The starting design is a 113-residue nanobody (VHH) modelled against a bacterial DUF2479 domain-containing protein.

Target: MVDRIKLVQNDTGPQIRVVLSDQVTGNPIDLTGATVTLNFREVDGTTALFSRLAFINPEYAPSGIAYIEWEPGDLDVPAGDYEGEIEVVNATGARETIYEKLRFRVREEIA

Starting nanobody: QVQLQESGGGLVQPGGSLRLSCAASGTTISTNQMGWYRQAPGKERELVASINSRGRTGYAESVEGRFTISRDNVKNTLYLQMNSLKPEDTAMYYCRDYNYMSWGQGTQVTVSS

A model of the two together, with the target as the first chain:
Amino acid sequence: MVDRIKLVQNDTGPQIRVVLSDQVTGNPIDLTGATVTLNFREVDGTTALFSRLAFINPEYAPSGIAYIEWEPGDLDVPAGDYEGEIEVVNATGARETIYEKLRFRVREEIA
Amino acid sequence: QVQLQESGGGLVQPGGSLRLSCAASGTTISTNQMGWYRQAPGKERELVASINSRGRTGYAESVEGRFTISRDNVKNTLYLQMNSLKPEDTAMYYCRDYNYMSWGQGTQVTVSS
């Protein structure tokens, strides 16, 4: 099905709601006390173009929900395909990289 | 180094109000995600309120409508306004800067008759 999040160059308004689950159990990852970071990069790249801390709403954190919001300059990138790798650091400092990557397509702004 | 210093705790009767402050240095809180946590004796720390760089806020269900997180970017200080306090709000309250994984020392809030 549709597998790419569609973005426009230099937008800051879109919010991406992600639901993070334990790959083995399928249960939501409790994000209470966690930090969630999106590492945004070119497809098959090795270095993030930027890293963005996701917003953790206390009400929804136990349900594995976090929100990605773009800062000015984040989407100042060439039009093309991109991917995002999500990293969770829990309250004890343990790090988990979410295996499934987010996929993005950025198009040129028209003007 | 990031340093966070909480203040404003105290003893208050049920239904009362307190405003907690978290003075920050070594970081600029206006560009960071910040949060207030609390920990009662024998319990794990609970995230009760968060605010991000855009001013988006979120609250735990147990405090929704009673607590308000805010900040003063000129003073580089985070606040937690706590209204309609209940005995179950009794805890040590901590602020956190998520960008640096930093904690303050905490300030005690005690709600009792």

Numbering is sequential along each chain, not by an antibody scheme. Nothing here is measured: all structures and effects on binding are computed.

The nanobody sits across the target's F55–I56 loop. Binder Q33, in CDR1, and S50, in CDR2, hydrogen-bond to the loop's backbone, while the rest of CDR2 reaches over to target E69 and E71. Framework residues Y37 and L47 rest on target G33 and P58, respectively. From CDR3, R96 bonds to the backbone of target G33 and Y98 lies against target T35. Each trial makes replacements in the parent, the best design so far.

## Trial 1: R56K

Binder R56 packs against target F55 and E69 and forms a salt bridge with E69. Benchmarked against the parent, R56K ranks far lower for predicted binding, with no reliable pose. Lysine keeps the charge, so the site probably also needs arginine's flat guanidinium group, which can stack and hydrogen-bond at once.

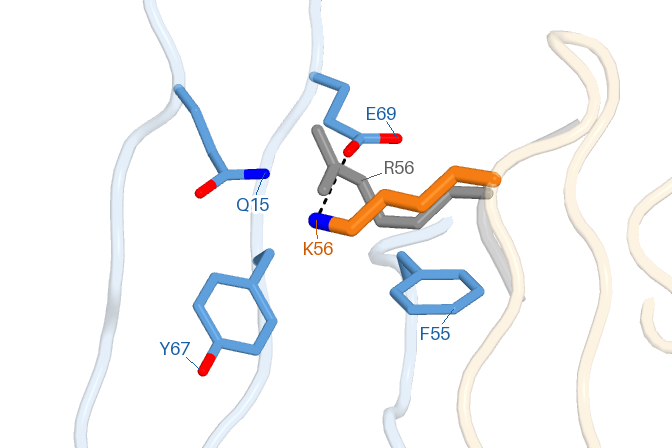
R56K beside target Q15, F55, Y67 and E69, with the old side chain gray, the new one orange and the target blue. Each close-up shows one of several predicted models, with close polar atoms joined by dashes; only those that persist from model to model count as bonds in the text.

## Trial 2: R56H+G58H

Consider R56H+G58H, replacing the same arginine and a glycine that grazes target F55, N57 and P58. Predicted affinity falls steeply, and the docking is uncertain. Histidine is short and mostly neutral, a poor substitute in a salt bridge, though crowding at 58 could also contribute.

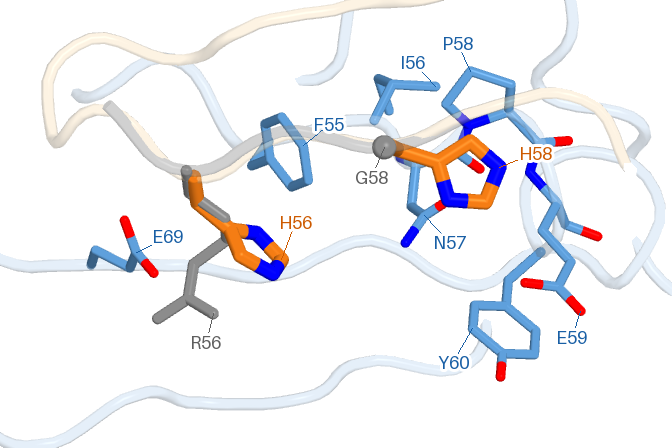
R56H+G58H overlaid on the parent's pose, near target F55, N57, P58 and E69.

## Trial 3: G58V+Y98F

G58V adds a branched side chain at that glycine, and Y98F removes the hydroxyl from the ring on target T35. The variant is predicted to bind worse. With no dependable pose, the cost cannot be assigned to either replacement.

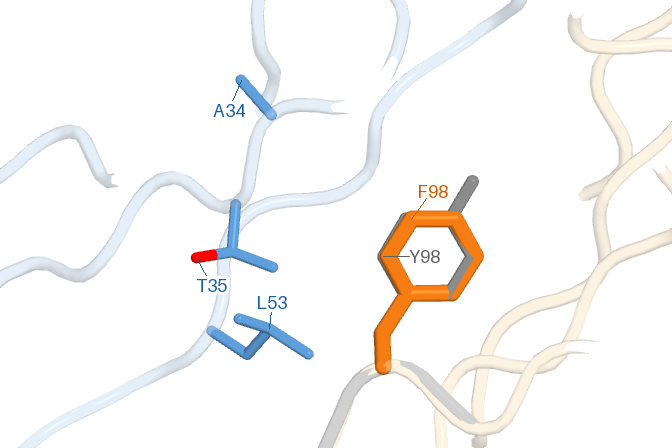
Y98F overlaid on the parent's pose, near target A34, T35 and L53.

## Trial 4: S50H

S50H changes the serine that bonds to the backbone of target I56 and packs on P58. A large impairment of predicted binding follows, and the model cannot settle on a placement. A ring probably does not fit where serine approaches the backbone so closely.

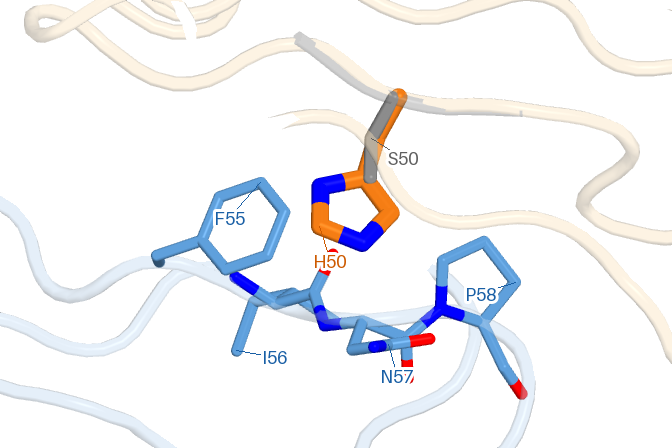
S50H overlaid on the parent's pose, near target F55, I56, N57 and P58.

## Trial 5: S53L+R54Y

Binder S53 hydrogen-bonds to target E71, while R54 bonds to the backbone of target T12 and packs on E69. S53L+R54Y ranks far below the parent for predicted binding and lacks a convincing pose. Greasier side chains may suit this acidic patch poorly, and leucine cannot supply serine's hydrogen bond.

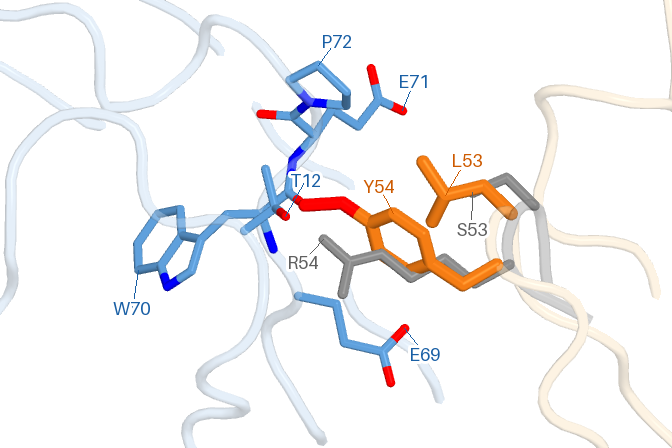
S53L+R54Y with target T12, E69, W70 and E71.

## Trial 6: T57I

Consider T57I, at a CDR2 residue that only brushes target F55. Predicted affinity rises, and the variant becomes the parent. Isoleucine touches F55 just as lightly, and binder Y59 loses a backbone hydrogen bond to target E59, so the contacts do not explain the gain.

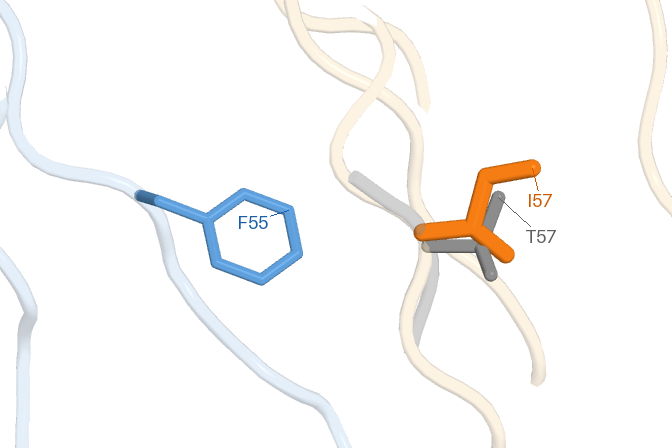
T57I beside target F55.

## Trial 7: Q33M+Y59H

Binder Q33 bonds to the backbone of target A54 and I56 and packs on F55; binder Y59 now just skims target N57, P58 and E59. Q33M+Y59H is predicted to bind far worse, without a trustworthy pose. Methionine cannot reproduce the amide's hydrogen bonds, a plausible cause, though Y59H may share the blame.

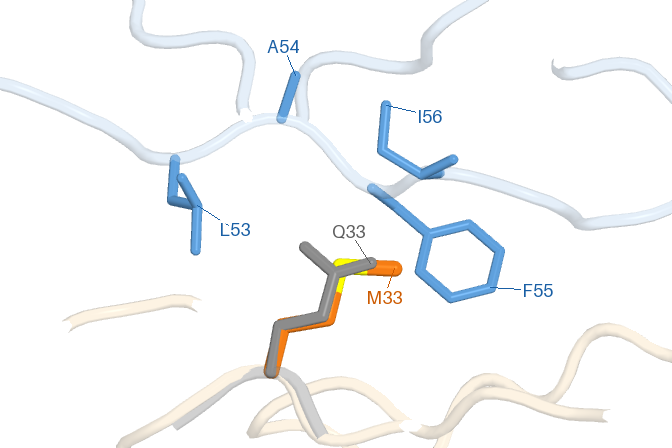
Q33M overlaid on the parent's pose, near target L53, A54, F55 and I56.

## Trial 8: R56W+N99T

R56W+N99T changes the salt-bridging arginine and a CDR3 asparagine in marginal contact with target L53. Predicted binding is severely impaired, and the orientation is unresolved. Tryptophan offers a flat face but no charge for target E69, the likelier problem.

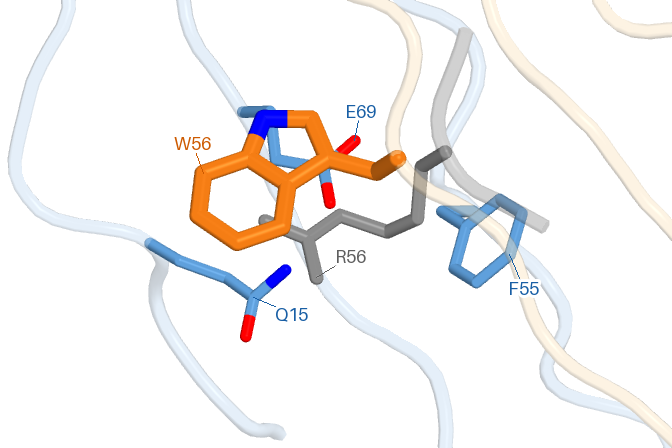
R56W with target Q15, F55 and E69.

## Trial 9: R56K+Y98R

Here R56K, against target F55 and E69, is joined by Y98R, over target T35. The pair ranks far below the parent for predicted binding, again with no firm pose. R56K was costly alone, so this says little about arginine at 98.

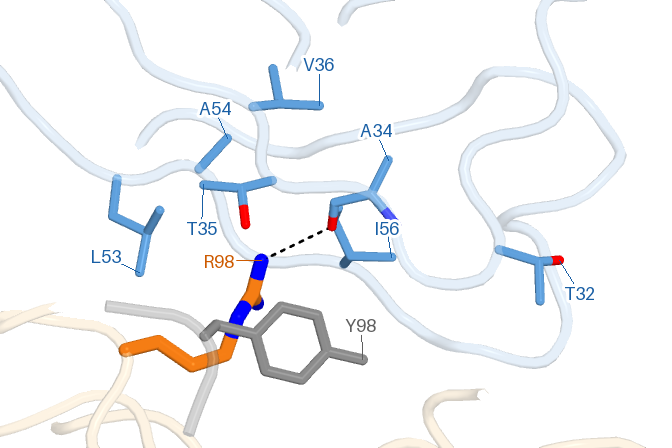
Y98R among target T32, A34, T35 and L53.

## Trial 10: N52L+R56W

Consider N52L+R56W. Both original residues pack on target F55 and engage E69, the asparagine through a hydrogen bond. Predicted affinity drops sharply, and no clear pose emerges. Stripping these polar partners from the carboxylate probably costs more than hydrophobic surface can repay.

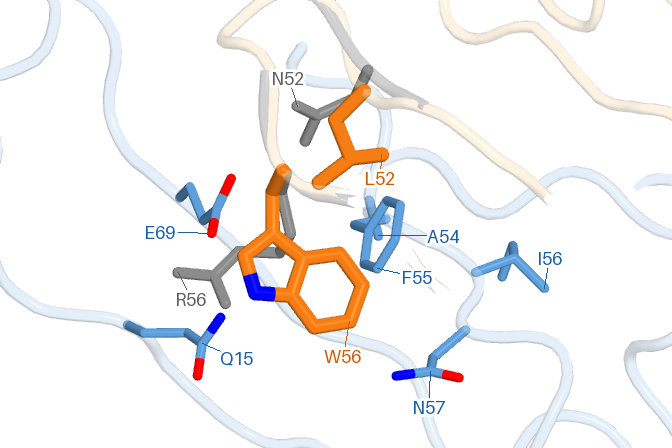
N52L+R56W overlaid on the parent's pose, near target Q15, F55 and E69.

## Trial 11: R56Y+Y59H

R56Y+Y59H replaces the arginine on target F55 and E69 and the tyrosine skimming target P58. The variant is predicted to bind much worse. This time the contacts can be read: Y56 packs on target Q15, F55 and E69, H59 remains peripheral, and binder Q33 gains packing on target L53. The salt bridge is gone, suggesting that packing cannot stand in for it.

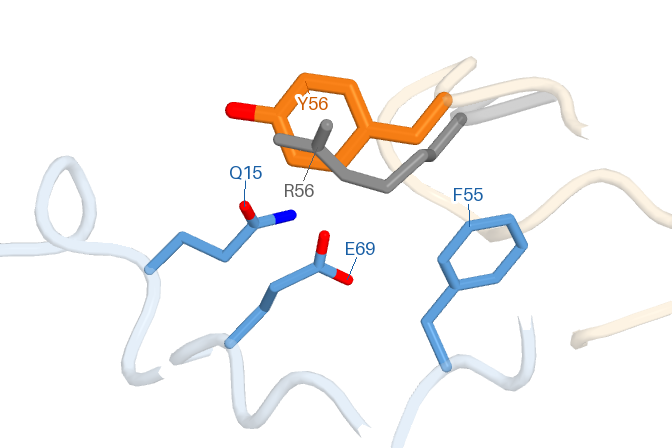
R56Y with target Q15, F55 and E69.

## Trial 12: R54N+N99D

In this parent, binder R54 bonds to the backbone of target T12 and W70, and N99 barely reaches target L53. R54N+N99D enhances predicted binding, and both replacements are carried forward. N54 trades those backbone bonds for a hydrogen bond to target E69, while D99 stays marginal. Another partner for E69 may help, but neither replacement is tested alone.

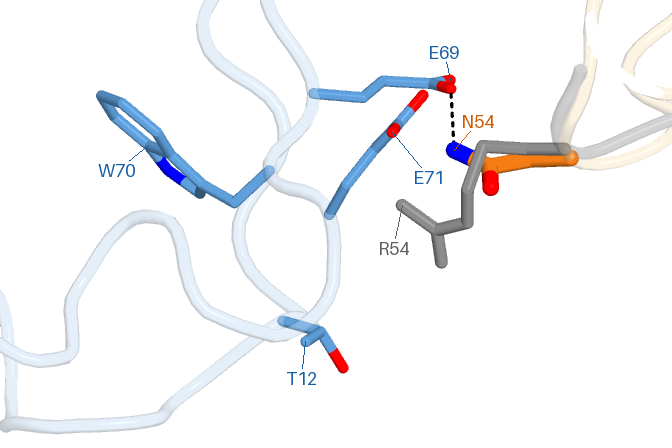
R54N with target T12, E69, W70 and E71.

## Trial 13: S50E+Y98F

Binder S50 now packs on target F55 as well as P58, still bonding to the I56 backbone; Y98 remains on target T35. S50E+Y98F ranks far below the parent for predicted binding, with no credible pose. Glutamate would probably bury both bulk and charge, although Y98F is not separated out.

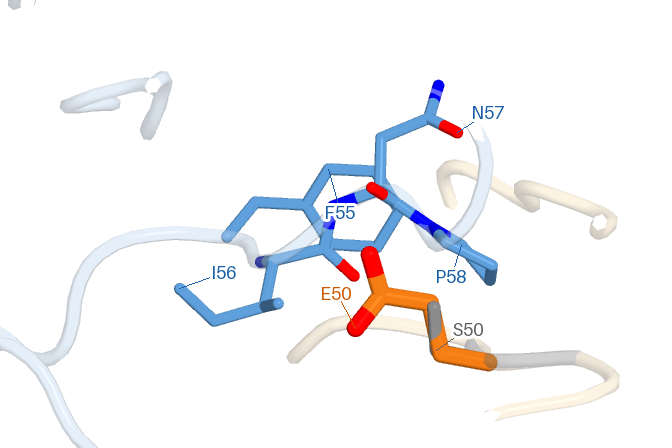
S50E overlaid on the parent's pose, near target F55, I56, N57 and P58.

## Trial 14: N32Y+D99Q

Consider N32Y+D99Q: binder N32 makes no consistent target contact, and D99 only grazes target L53. Predicted affinity is greatly lowered, and the placement becomes doubtful. The parent's contacts offer no explanation; an effect on the binder's loop shapes is possible.

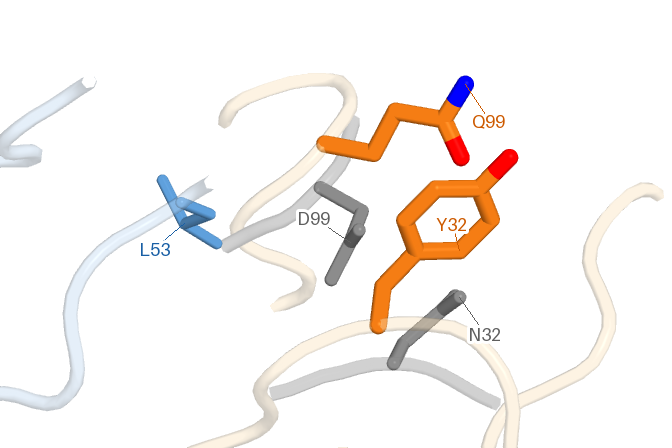
N32Y+D99Q with target L53.

## Trial 15: Y59F

Y59F removes the hydroxyl from the tyrosine skirting target N57, P58 and E59. The variant is predicted to bind about as well, and the parent is kept. Phenylalanine makes the same light contacts, so the hydroxyl appears dispensable.

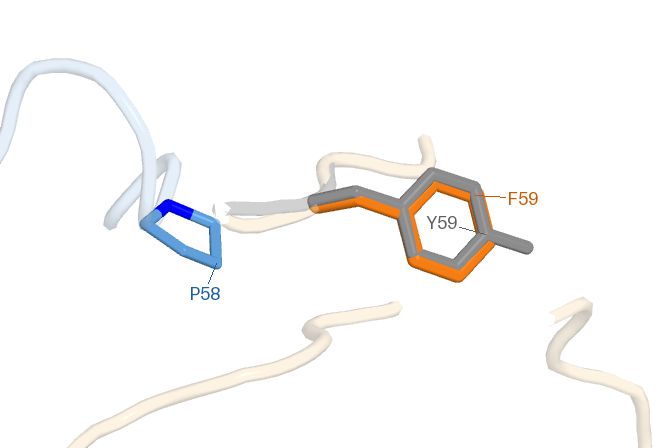
Y59F beside target P58.

## Trial 16: S50W+M101F

S50W+M101F puts aromatic rings in place of the serine against target I56 and a CDR3 methionine lightly touching target T35 and V89. Predicted binding suffers heavily, with no secure pose. Tryptophan probably overfills position 50, leaving the effect of M101F unknown.

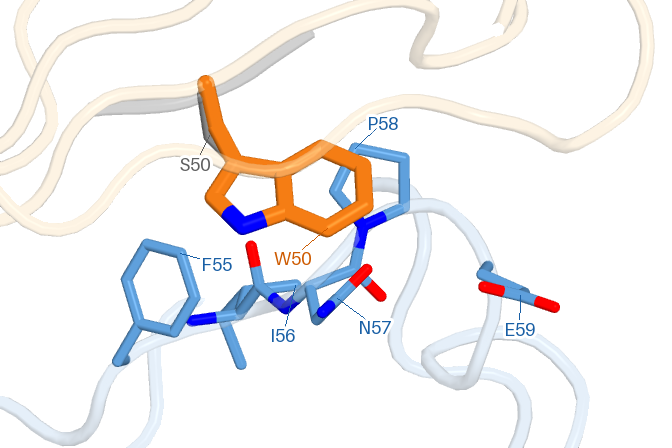
S50W overlaid on the parent's pose, near target F55, I56, N57 and P58.

## Trial 17: Y98E+M101R

Binder Y98 packs on target T35, while M101 barely meets T35 and V89. Y98E+M101R ranks above the parent for predicted binding and replaces it. E98 only brushes target T35 and L53, but R101 hydrogen-bonds to T35 and packs on T35 and V89, despite the like charge of target R95 nearby. Binder Y37 exchanges a bond to the target T32 backbone for packing on G33. Arginine's long stem and polar tip plausibly suit these strand residues, but the credit belongs to the pair.

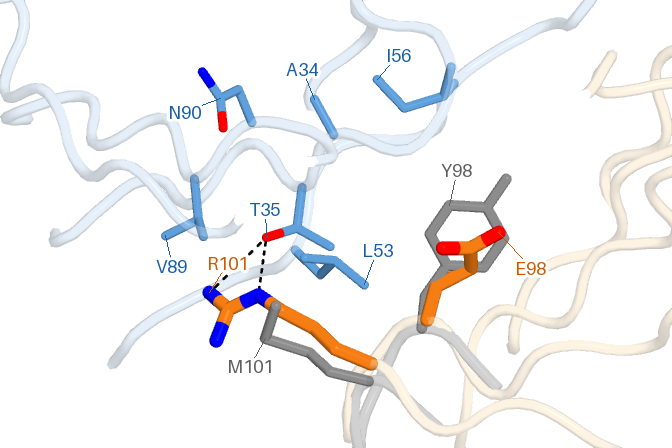
Y98E+M101R with target A34, T35, L53 and V89.

## Trial 18: S50R+S53Q

Consider S50R+S53Q, lengthening the serines that bond to the target's I56 backbone and to E71. Predicted affinity is much lower, and the pose is undetermined. Crowding at 50 would fit every other replacement there, though glutamine at 53 may add to the loss.

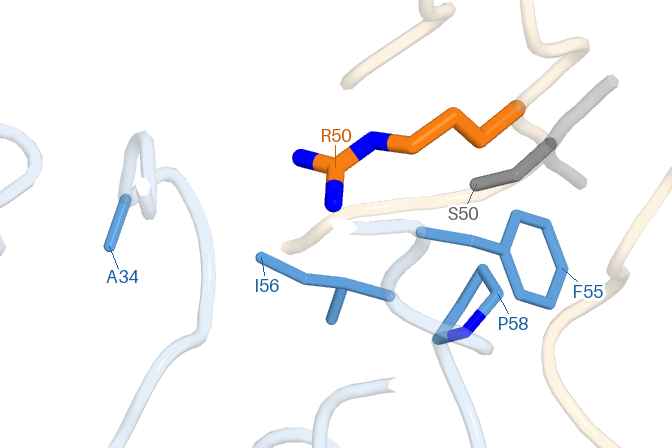
S50R with target A34, F55, I56 and P58.

## Trial 19: Y59P

Y59P replaces the tyrosine lying lightly against target N57, P58 and E59. The variant is predicted to bind far worse and has no well-defined pose. Since phenylalanine is tolerated, the likely cause is loss of the ring or proline's distortion of the binder's backbone.

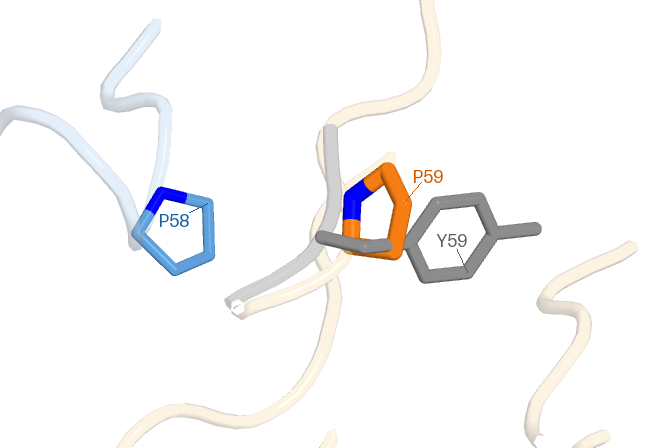
Y59P beside target P58.

## What this target wants

The best design comes from trial 17 and carries R54N+T57I+Y98E+N99D+M101R. Its interface is confidently modelled, and its predicted binding is far better than the starting design's.

Final nanobody: QVQLQESGGGLVQPGGSLRLSCAASGTTISTNQMGWYRQAPGKERELVASINSNGRIGYAESVEGRFTISRDNVKNTLYLQMNSLKPEDTAMYYCRDEDYRSWGQGTQVTVSS

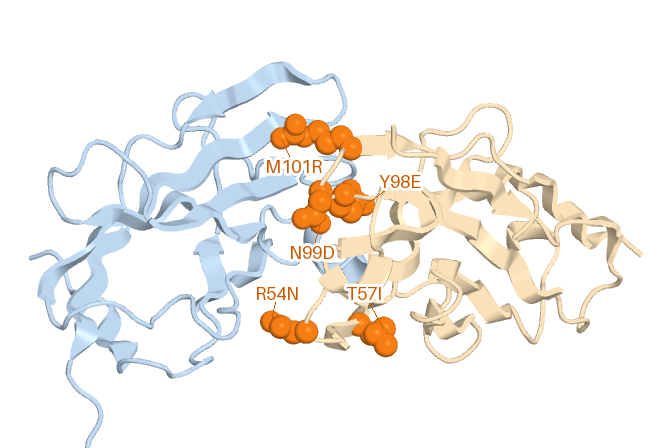
The final complex, with the target pale blue, the binder pale orange and side chains that differ from the start as orange spheres.

The predictions favor a binder that grips the backbone of the target's A54–I56 stretch, covers F55 and surrounds E69 with polar partners. The clearest preferences are arginine at binder 56, combining packing with a salt bridge, and a small serine at 50. Binder Q33 bonds to the target backbone, N52 and N54 to E69, and S53 to E71, although these positions are only tested in combinations. Binder Y37, L47 and R96 hold target G33 and P58 and are never varied.

The predicted gains lie around this core: isoleucine at 57, N54 together with D99, and R101 together with E98, bringing an arginine onto target T35 and V89. Binder 59 accepts tyrosine or phenylalanine. The models argue against bulk at 50, lysine or aromatic rings at 56, proline at 59, and exchanging the core's hydrogen-bonding side chains for hydrophobic ones.